Client: Which surface of the target does this antibody cover?

Consultant: The target is a thioesterase domain-containing protein from core chlorophytes, possibly just one domain of it. The Fv covers several strands and neighbouring loops, where hydrophobic side chains mix with charged ones. Every structure and outcome here reflects a computed picture of the interface rather than a laboratory measurement.

Client: Here is the target sequence: MASLFPAIIGSRFPGTVYASQTLRFRAPALVGQAVTATVTVQRVSGRRVTFATSVVAAGSGQVLVDGEALALLPRE

And the starting Fv: VH: QVQLVQSGAEVKKPGASVKVSCKASGYTSELYPFGWFRQAPGQGLEWIGDIIPKYDAINYNEIFKGKATMTADTSTNTAYMELSSLRSEDTAVYYCSRTHNEVGYLYWGQGTLVTVSS VL: DIQMTQRPDSLSASVGDRVTMSCKSSQSLYHIYTRENELTWYQQKPGQPPKLLIYWGSTRYSGVPDRFSGSGSGTDFTFTISSLQPEDIATYYCQNNVQFPLTFGQGTKVEIK

Co-folded model of the target and the binder:
């Protein structure tokens, strides 16, 4: 599930470097459970972008995993 | 050419509120924050916080929580900062600024003097 | 919070003099992922907004005259004007850009004798 975040970040912000990720497991995921992964910009300082990251159960909206990702924008 | 134009000077009484605007032109990156800064007469600079309008991502310096409220309008490329419950020590010039990638707060508005007096 | 301390609070010098001021932080400004010292120097002339001169401790922004330079790392930083000009009358601020809250030194006021 957490491997979705680098893919989303890389797709939306081409050329970024995925630097770190924190994870908090809120609830168990069931085998075959549909989920939605979300990445939201929270802070920007220079090249550093911090994202709020979460995985929720598709039907219920229950948070399964949340955390923060740090990525680096390409140098200009 | 990036320009930030702030609303004009304000004179307020204690207990009132004021809303300062900052309109940006020539700036297109969705990731560049608007920052707000305070400078009291004869004093240094203080960071109030920042806002990234597209994501409604807002970060406050703890000392300004409850005092300042930042908002933005992406359609007009305008940031706002409202100061509530004004006191005489809130008298200052308030600057908006906007970042540029690795450089930081490169673009600055002209400043808005807010004077709080009885 | 990272405290930023500048010295001296003010100085007077003659045109052509070399001027040096320091900025010390209570915590390292080095960021392990960017590998840069996230320290910014601003010039503020009377009645004007701040103007960014130097970022990453030592990198001059485009168009900033060569007489302005920054050096140092970690917690100890120096700003230098190699040959003071009349238009350099200003207060100079250092700023922590490594973590929130962003914080400034109290400033060093530079005057001409």
């Amino acid at each position: 599930m957490a491997s979705l975040f680098p893919a989303i970040i890389g797709s939306r912000f081409p050329g970024t470097v995925y630097a770190s990720q924190t994870l908090r497991f809120r609830a168990p995921a069931l085998v075959g459970q549909a989920v939605t992964a979300t990445v939201t910009v929270q802070r920007v300082s220079g090249r550093r972008v911090t994202f709020a990251t979460s995985v929720v159960a598709a039907g219920s909206g229950q948070v399964l995993v949340d955390g923060e990702a740090l990525a680096l924008l390409p140098r200009e | 050419q990036v320009q930030l134009v702030q609303s004009g000077a304000e004179v307020k009484k204690p207990g009132a509120s004021v809303k300062v605007s900052c309109k940006a032109s020539g700036y297109t990156s969705e990731l560049y924050p608007f920052g707000w800064f305070r400078q009291a007469p004869g004093q240094g600079l203080e960071w109030i916080g920042d806002i990234i309008p597209k994501y409604d991502a807002i970060n406050y310096n703890e000392i300004f929580k409850g005092k300042a409220t930042m908002t933005a309008d992406t359609s007009t490329n305008t940031a706002y900062m409202e100061l509530s419950s004004l006191r005489s020590e809130d008298t200052a010039v308030y600057y908006c600024s906007r970042t540029h990638n690795e450089v930081g707060y490169l673009y600055w508005g002209q400043g808005t003097l807010v004077t709080v007096s009885s | 919070d990272i405290q930023m301390t500048q010295r001296p609070d003010s100085l007077s010098a003659s045109v052509g003099d070399r001027v040096t001021m320091s900025c010390k932080s209570s915590q390292s400004l080095y960021h392990i992922y960017t590998r840069e010292n996230e320290l910014t120097w601003y010039q503020q002339k009377p009645g004007q907004p701040p103007k960014l001169l130097i970022y990453w401790g030592s990198t001059r922004y485009s168009g900033v005259p060569d007489r302005f330079s920054g050096s140092g790392s970690g917690t100890d930083f120096t700003f230098t004007i190699s040959s003071l000009q009349p238009e350099d009358i200003a207060t100079y601020y250092c700023q922590n850009n490594v973590q929130f809250p962003l914080t400034f030194g109290q400033g060093t006021k530079v005057e001409i004798k």

How do we tell the residues apart?

Consultant: Binder residues are marked heavy or light, and the rest belong to the target. Numbering is sequential along each chain. Each variant is compared with the baseline, the best design so far.

Client: What does heavy E102P do in CDR-H3?

Consultant: The modelled interface improves, and this becomes the baseline. The glutamate lies against R47 but also near the negatively charged E76. Proline keeps the R47 contact without the charge, which may be what helps in this setting. Next door, heavy N101 gains contact with R47 and a hydrogen bond to the P74 backbone.

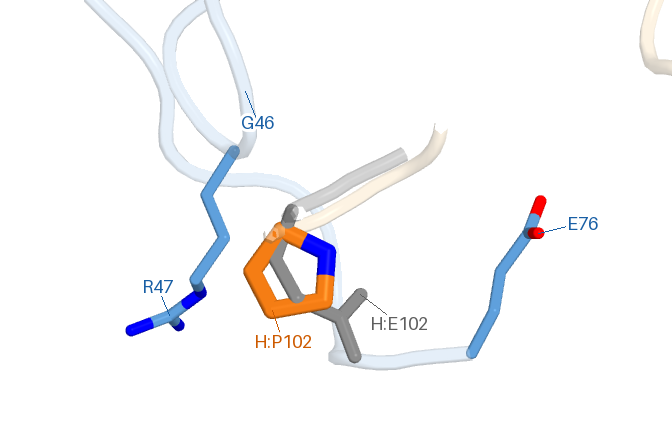
Heavy E102P near G46, R47 and E76, with the old side chain gray, the new one orange and target residues blue. Here and below, any dashes link polar atoms that lie close in one sampled model; the text goes by what most predictions agree on, which may be fewer bonds.

Client: And light E38F, in CDR-L1?

Consultant: Predicted binding is greatly reduced. The glutamate rests against R48 and forms a salt bridge with it, which phenylalanine cannot do. The variant has no reliable placement on the target, so the lost charge pair is an inferred cause.

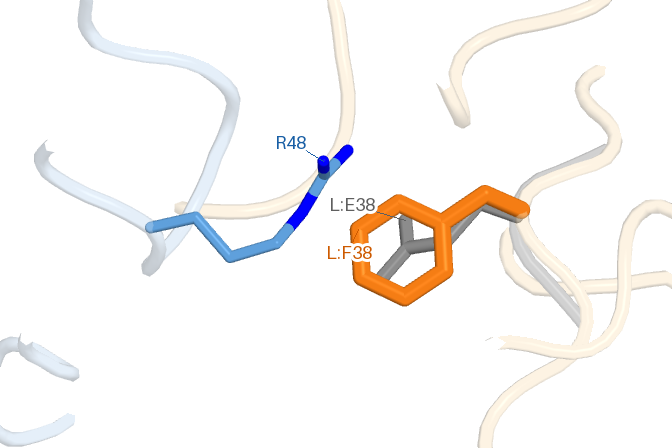
Light E38F beside R48, overlaid on the baseline pose.

Client: What about light E36D, in the same loop?

Consultant: Predicted binding is essentially unchanged, so the baseline stays. Either acid only grazes R75. Hydrogen bonds from heavy Y32 to E76 and from heavy N101 to the P74 backbone disappear, apparently at little cost.

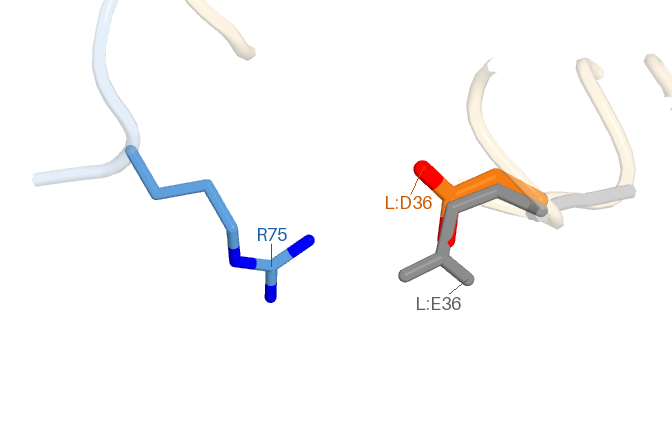
Light E36D beside R75.

Client: Suppose heavy S29I in CDR-H1 comes with heavy N101Y in CDR-H3?

Consultant: The modelled interface deteriorates sharply, and the binder sits differently. Heavy position 29 loses its faint touch on E76, while heavy position 101 leaves R47, P74 and E76 for S45 and R48. The ring may not fit the old arrangement, but neither swap is tested alone.

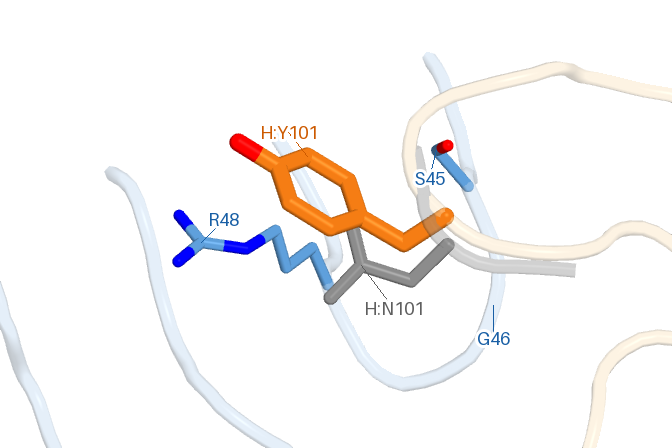
Heavy N101Y with S45, G46 and R48, the old binder overlaid on the new pose.

Client: How does light N97Y fare in CDR-L3?

Consultant: Predicted binding is improved, and the swap joins the baseline. The hydrogen bond from this residue's backbone to R48 survives, while tyrosine also leans on S45 and hydrogen bonds to the G46 backbone. Its longer reach and polar tip probably suit this turn, where glycine leaves the main chain accessible.

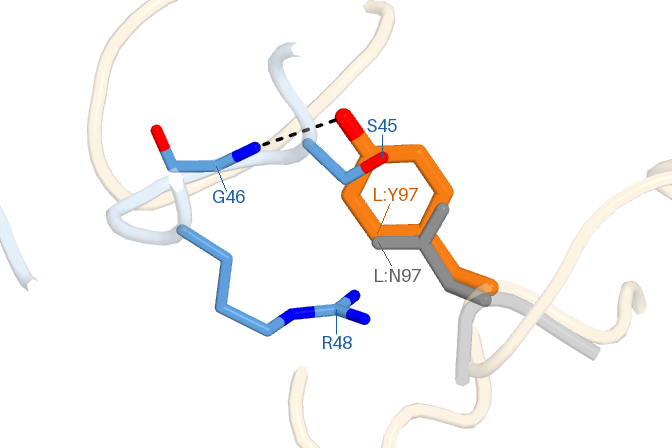
Light N97Y with S45, G46 and R48.

Client: What happens with light E38W?

Consultant: The modelled interface deteriorates severely, and no dependable pose emerges. Tryptophan can stack against arginine in principle, but here it seems no substitute for the salt bridge to R48.

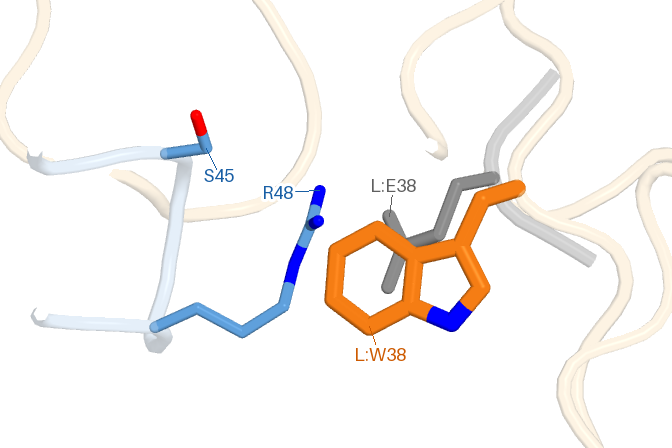
Light E38W near S45 and R48, superimposed on the baseline pose.

Client: And heavy Y32S in CDR-H1, together with heavy P102E?

Consultant: Predicted binding stays about level, and neither swap is kept. Serine gives up the tyrosine's hydrogen bond and contact with E76, while the restored glutamate still meets R47. Heavy N101 loses R47 and P74, and heavy P33 loses V44, but light Y33 gains L72 and light Y97 rests on G46. The cost of glutamate at heavy position 102 may therefore depend on its neighbours.

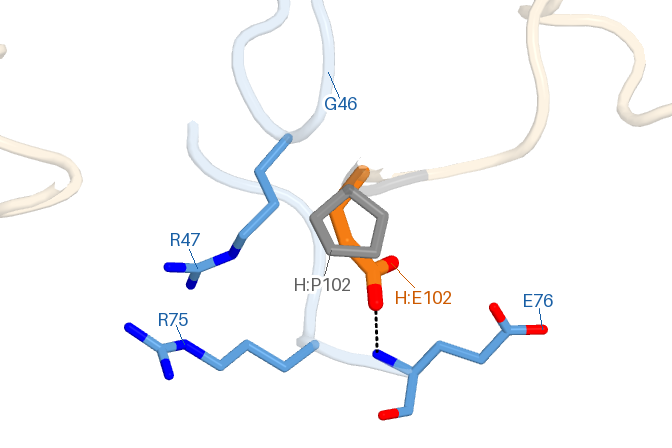
Heavy P102E among G46, R47, R75 and E76.

Client: What if heavy Y32S is paired with heavy N101L?

Consultant: The modelled interface improves, and both swaps carry forward. Serine again lets go of E76. Leucine trades the asparagine's contacts with R47, P74 and E76 for hydrophobic contact with L73. Heavy L31 shifts from L73 to V49, light W56 gains R47 and light Y97 settles against G46, though heavy N59 loses R43. Nonpolar packing plausibly suits this patch, but the credit belongs to the pair.

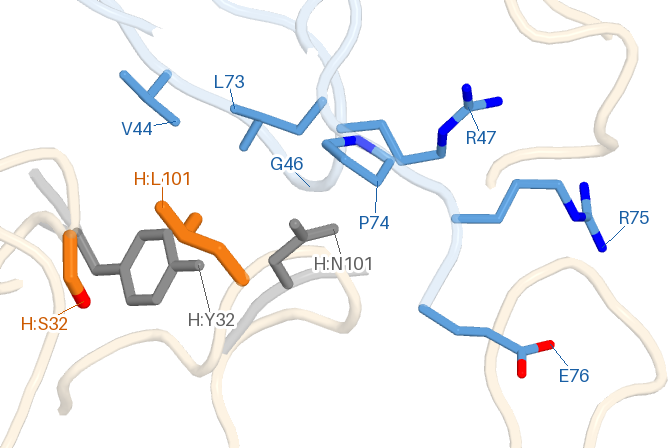
Heavy N101L and heavy Y32S with V44, R47, L73, P74 and E76.

Client: How about heavy D50P with heavy I52L, in CDR-H2?

Consultant: Predicted binding is steeply reduced. In the baseline, the aspartate just brushes V44, and the isoleucine sits against R43 and V44. The variant cannot be placed with confidence. Proline might distort the backbone, or leucine's different branching might spoil the fit.

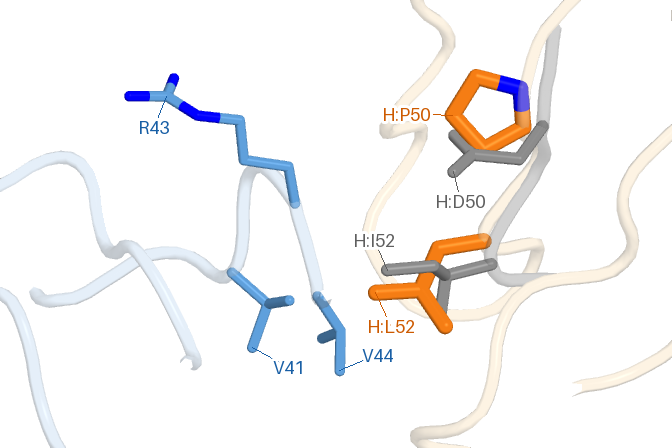
Heavy I52L and heavy D50P near V41, R43 and V44, overlaid on the baseline pose.

Client: What does heavy L101V do?

Consultant: The modelled interface holds roughly steady, and leucine stays. Valine keeps L73 and adds R47, while heavy L31 moves from V49 back to L73. Either aliphatic side chain appears to serve.

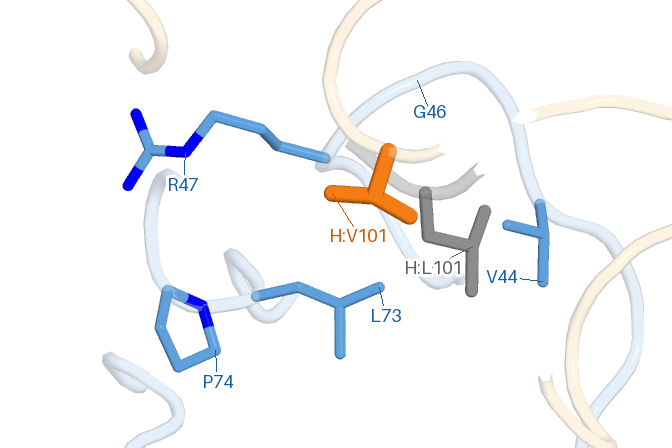
Heavy L101V with V44, G46, R47, L73 and P74.

Client: And heavy E30Q in CDR-H1, plus heavy N59L in CDR-H2?

Consultant: The modelled interface deteriorates badly, leaving no trustworthy pose. The glutamate only skims F13, whereas the asparagine hydrogen bonds to the Q42 backbone. Leucine's side chain cannot make that bond, a plausible cause that the paired swaps leave unproven.

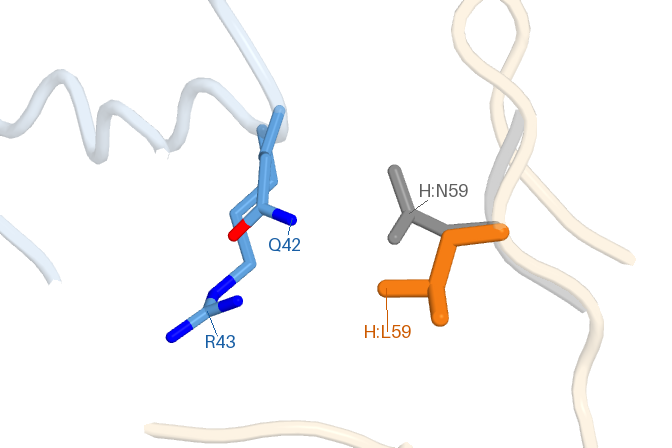
Heavy N59L near Q42 and R43, superimposed on the baseline pose.

Client: What comes of light E38Y?

Consultant: Predicted binding is again much reduced, with no reliable placement. Tyrosine offers a hydroxyl but no negative charge for R48. All three aromatic swaps here remove charge and add bulk, so either change could be responsible.

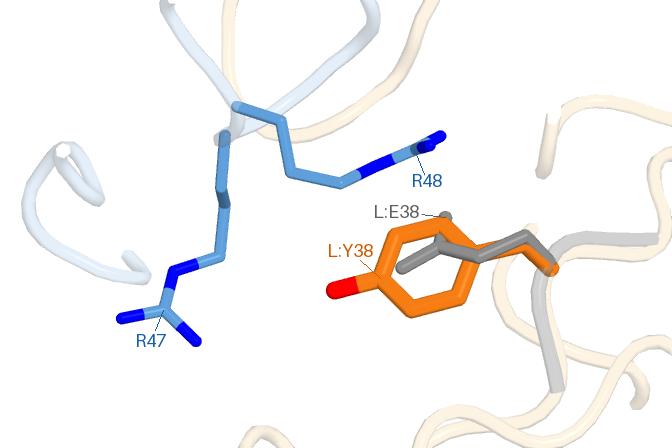
Light E38Y near R47 and R48, overlaid on the baseline pose.

Client: How do heavy A57L in CDR-H2 and light Y97L fare together?

Consultant: The modelled interface deteriorates greatly. Heavy L57 keeps Q42 and reaches V41. Light L97 bonds through its backbone to S45 and R48, but lacks the tyrosine's packing and its bond to G46. Heavy L101 gains V44, while heavy L31, heavy P33 and heavy I52 lose V49, V44 and R43 respectively. Losing the tyrosine probably matters, given its earlier benefit alone.

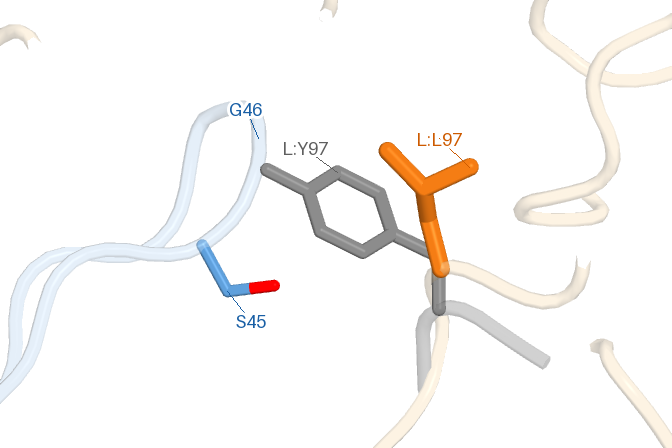
Light Y97L beside S45 and G46.

Client: What about heavy P33F in CDR-H1 with heavy Y55Q in CDR-H2?

Consultant: Predicted binding is reduced. Phenylalanine touches V44 as proline does. Glutamine keeps V41 and hydrogen bonds to R12, but loses the tyrosine's contact with F13. Heavy N59 gains R43, and heavy L101 gains V44. The aromatic pairing with F13 may outweigh these additions, although the bulk of heavy F33 could also contribute.

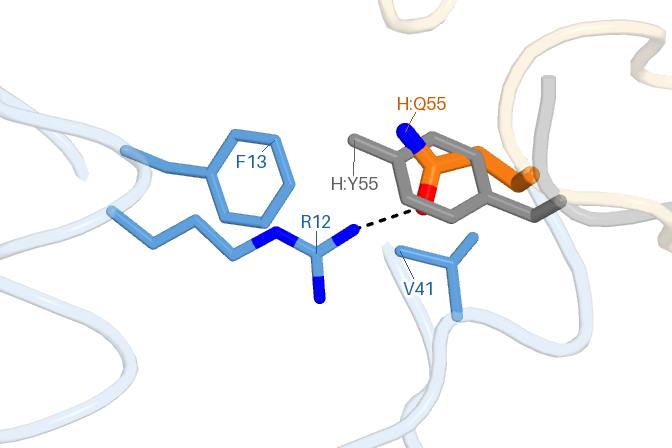
Heavy Y55Q with R12, F13 and V41.

Client: And heavy P102Y, with light W56Y in CDR-L2?

Consultant: The modelled interface deteriorates. Heavy Y102 keeps R47 and R75, adds G46 and hydrogen bonds to E76. However, light W56 lies against both arginines, and its smaller replacement hardly reaches R47. Heavy L101 also loses L73, among other shifts. The broad tryptophan ring may cover the arginines better, but the swaps cannot be separated.

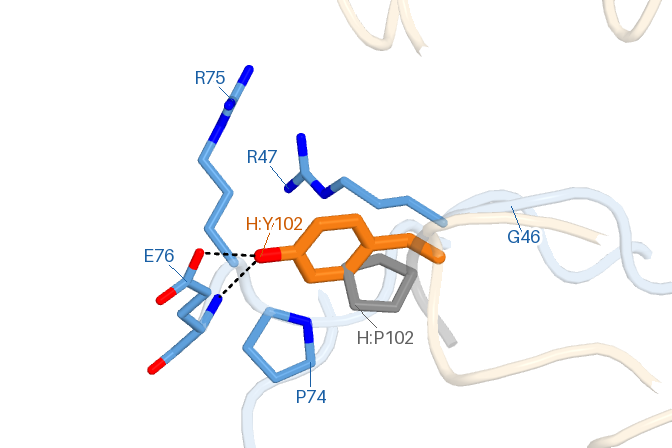
Heavy P102Y among G46, R47, P74, R75 and E76.

Client: Which design comes out best overall?

Consultant: The one carrying heavy Y32S, heavy N101L, heavy E102P and light N97Y. Its predicted binding is greatly improved over the start, and its interface is modelled with confidence.

Its sequence is: VH: QVQLVQSGAEVKKPGASVKVSCKASGYTSELSPFGWFRQAPGQGLEWIGDIIPKYDAINYNEIFKGKATMTADTSTNTAYMELSSLRSEDTAVYYCSRTHLPVGYLYWGQGTLVTVSS VL: DIQMTQRPDSLSASVGDRVTMSCKSSQSLYHIYTRENELTWYQQKPGQPPKLLIYWGSTRYSGVPDRFSGSGSGTDFTFTISSLQPEDIATYYCQNYVQFPLTFGQGTKVEIK

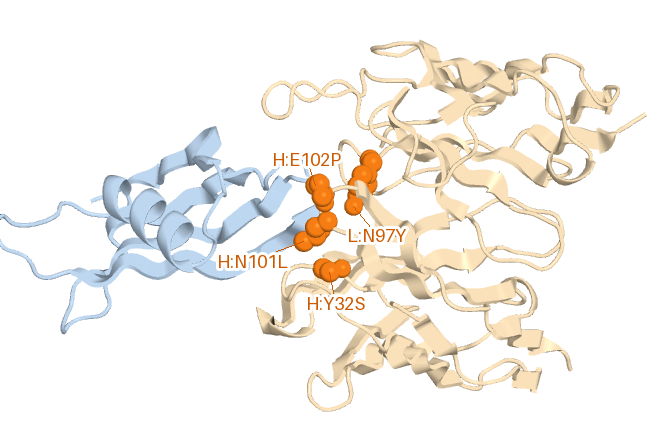
The final complex, with the target pale blue, the binder pale orange and side chains that differ from the start as orange spheres.

Client: So what does this target want from a binder?

Consultant: The predictions favor glutamate at light position 38 to pair with R48, and tyrosine at light position 97 to cover S45 and bond to G46. In CDR-H3, they favor proline at heavy position 102 against R47, and leucine or valine at heavy position 101 against L73, accompanied by heavy S32.

Paired swaps give weaker support for keeping heavy I52 on R43 and V44, aromatic heavy Y55 on F13, polar heavy N59 at the Q42 backbone, and light W56 across R47 and R75. The predictions most clearly disfavor aromatic rings in place of light E38. They also suggest caution with tyrosine at heavy position 101, proline at heavy position 50, and any new hydrogen bond that comes at the expense of established packing.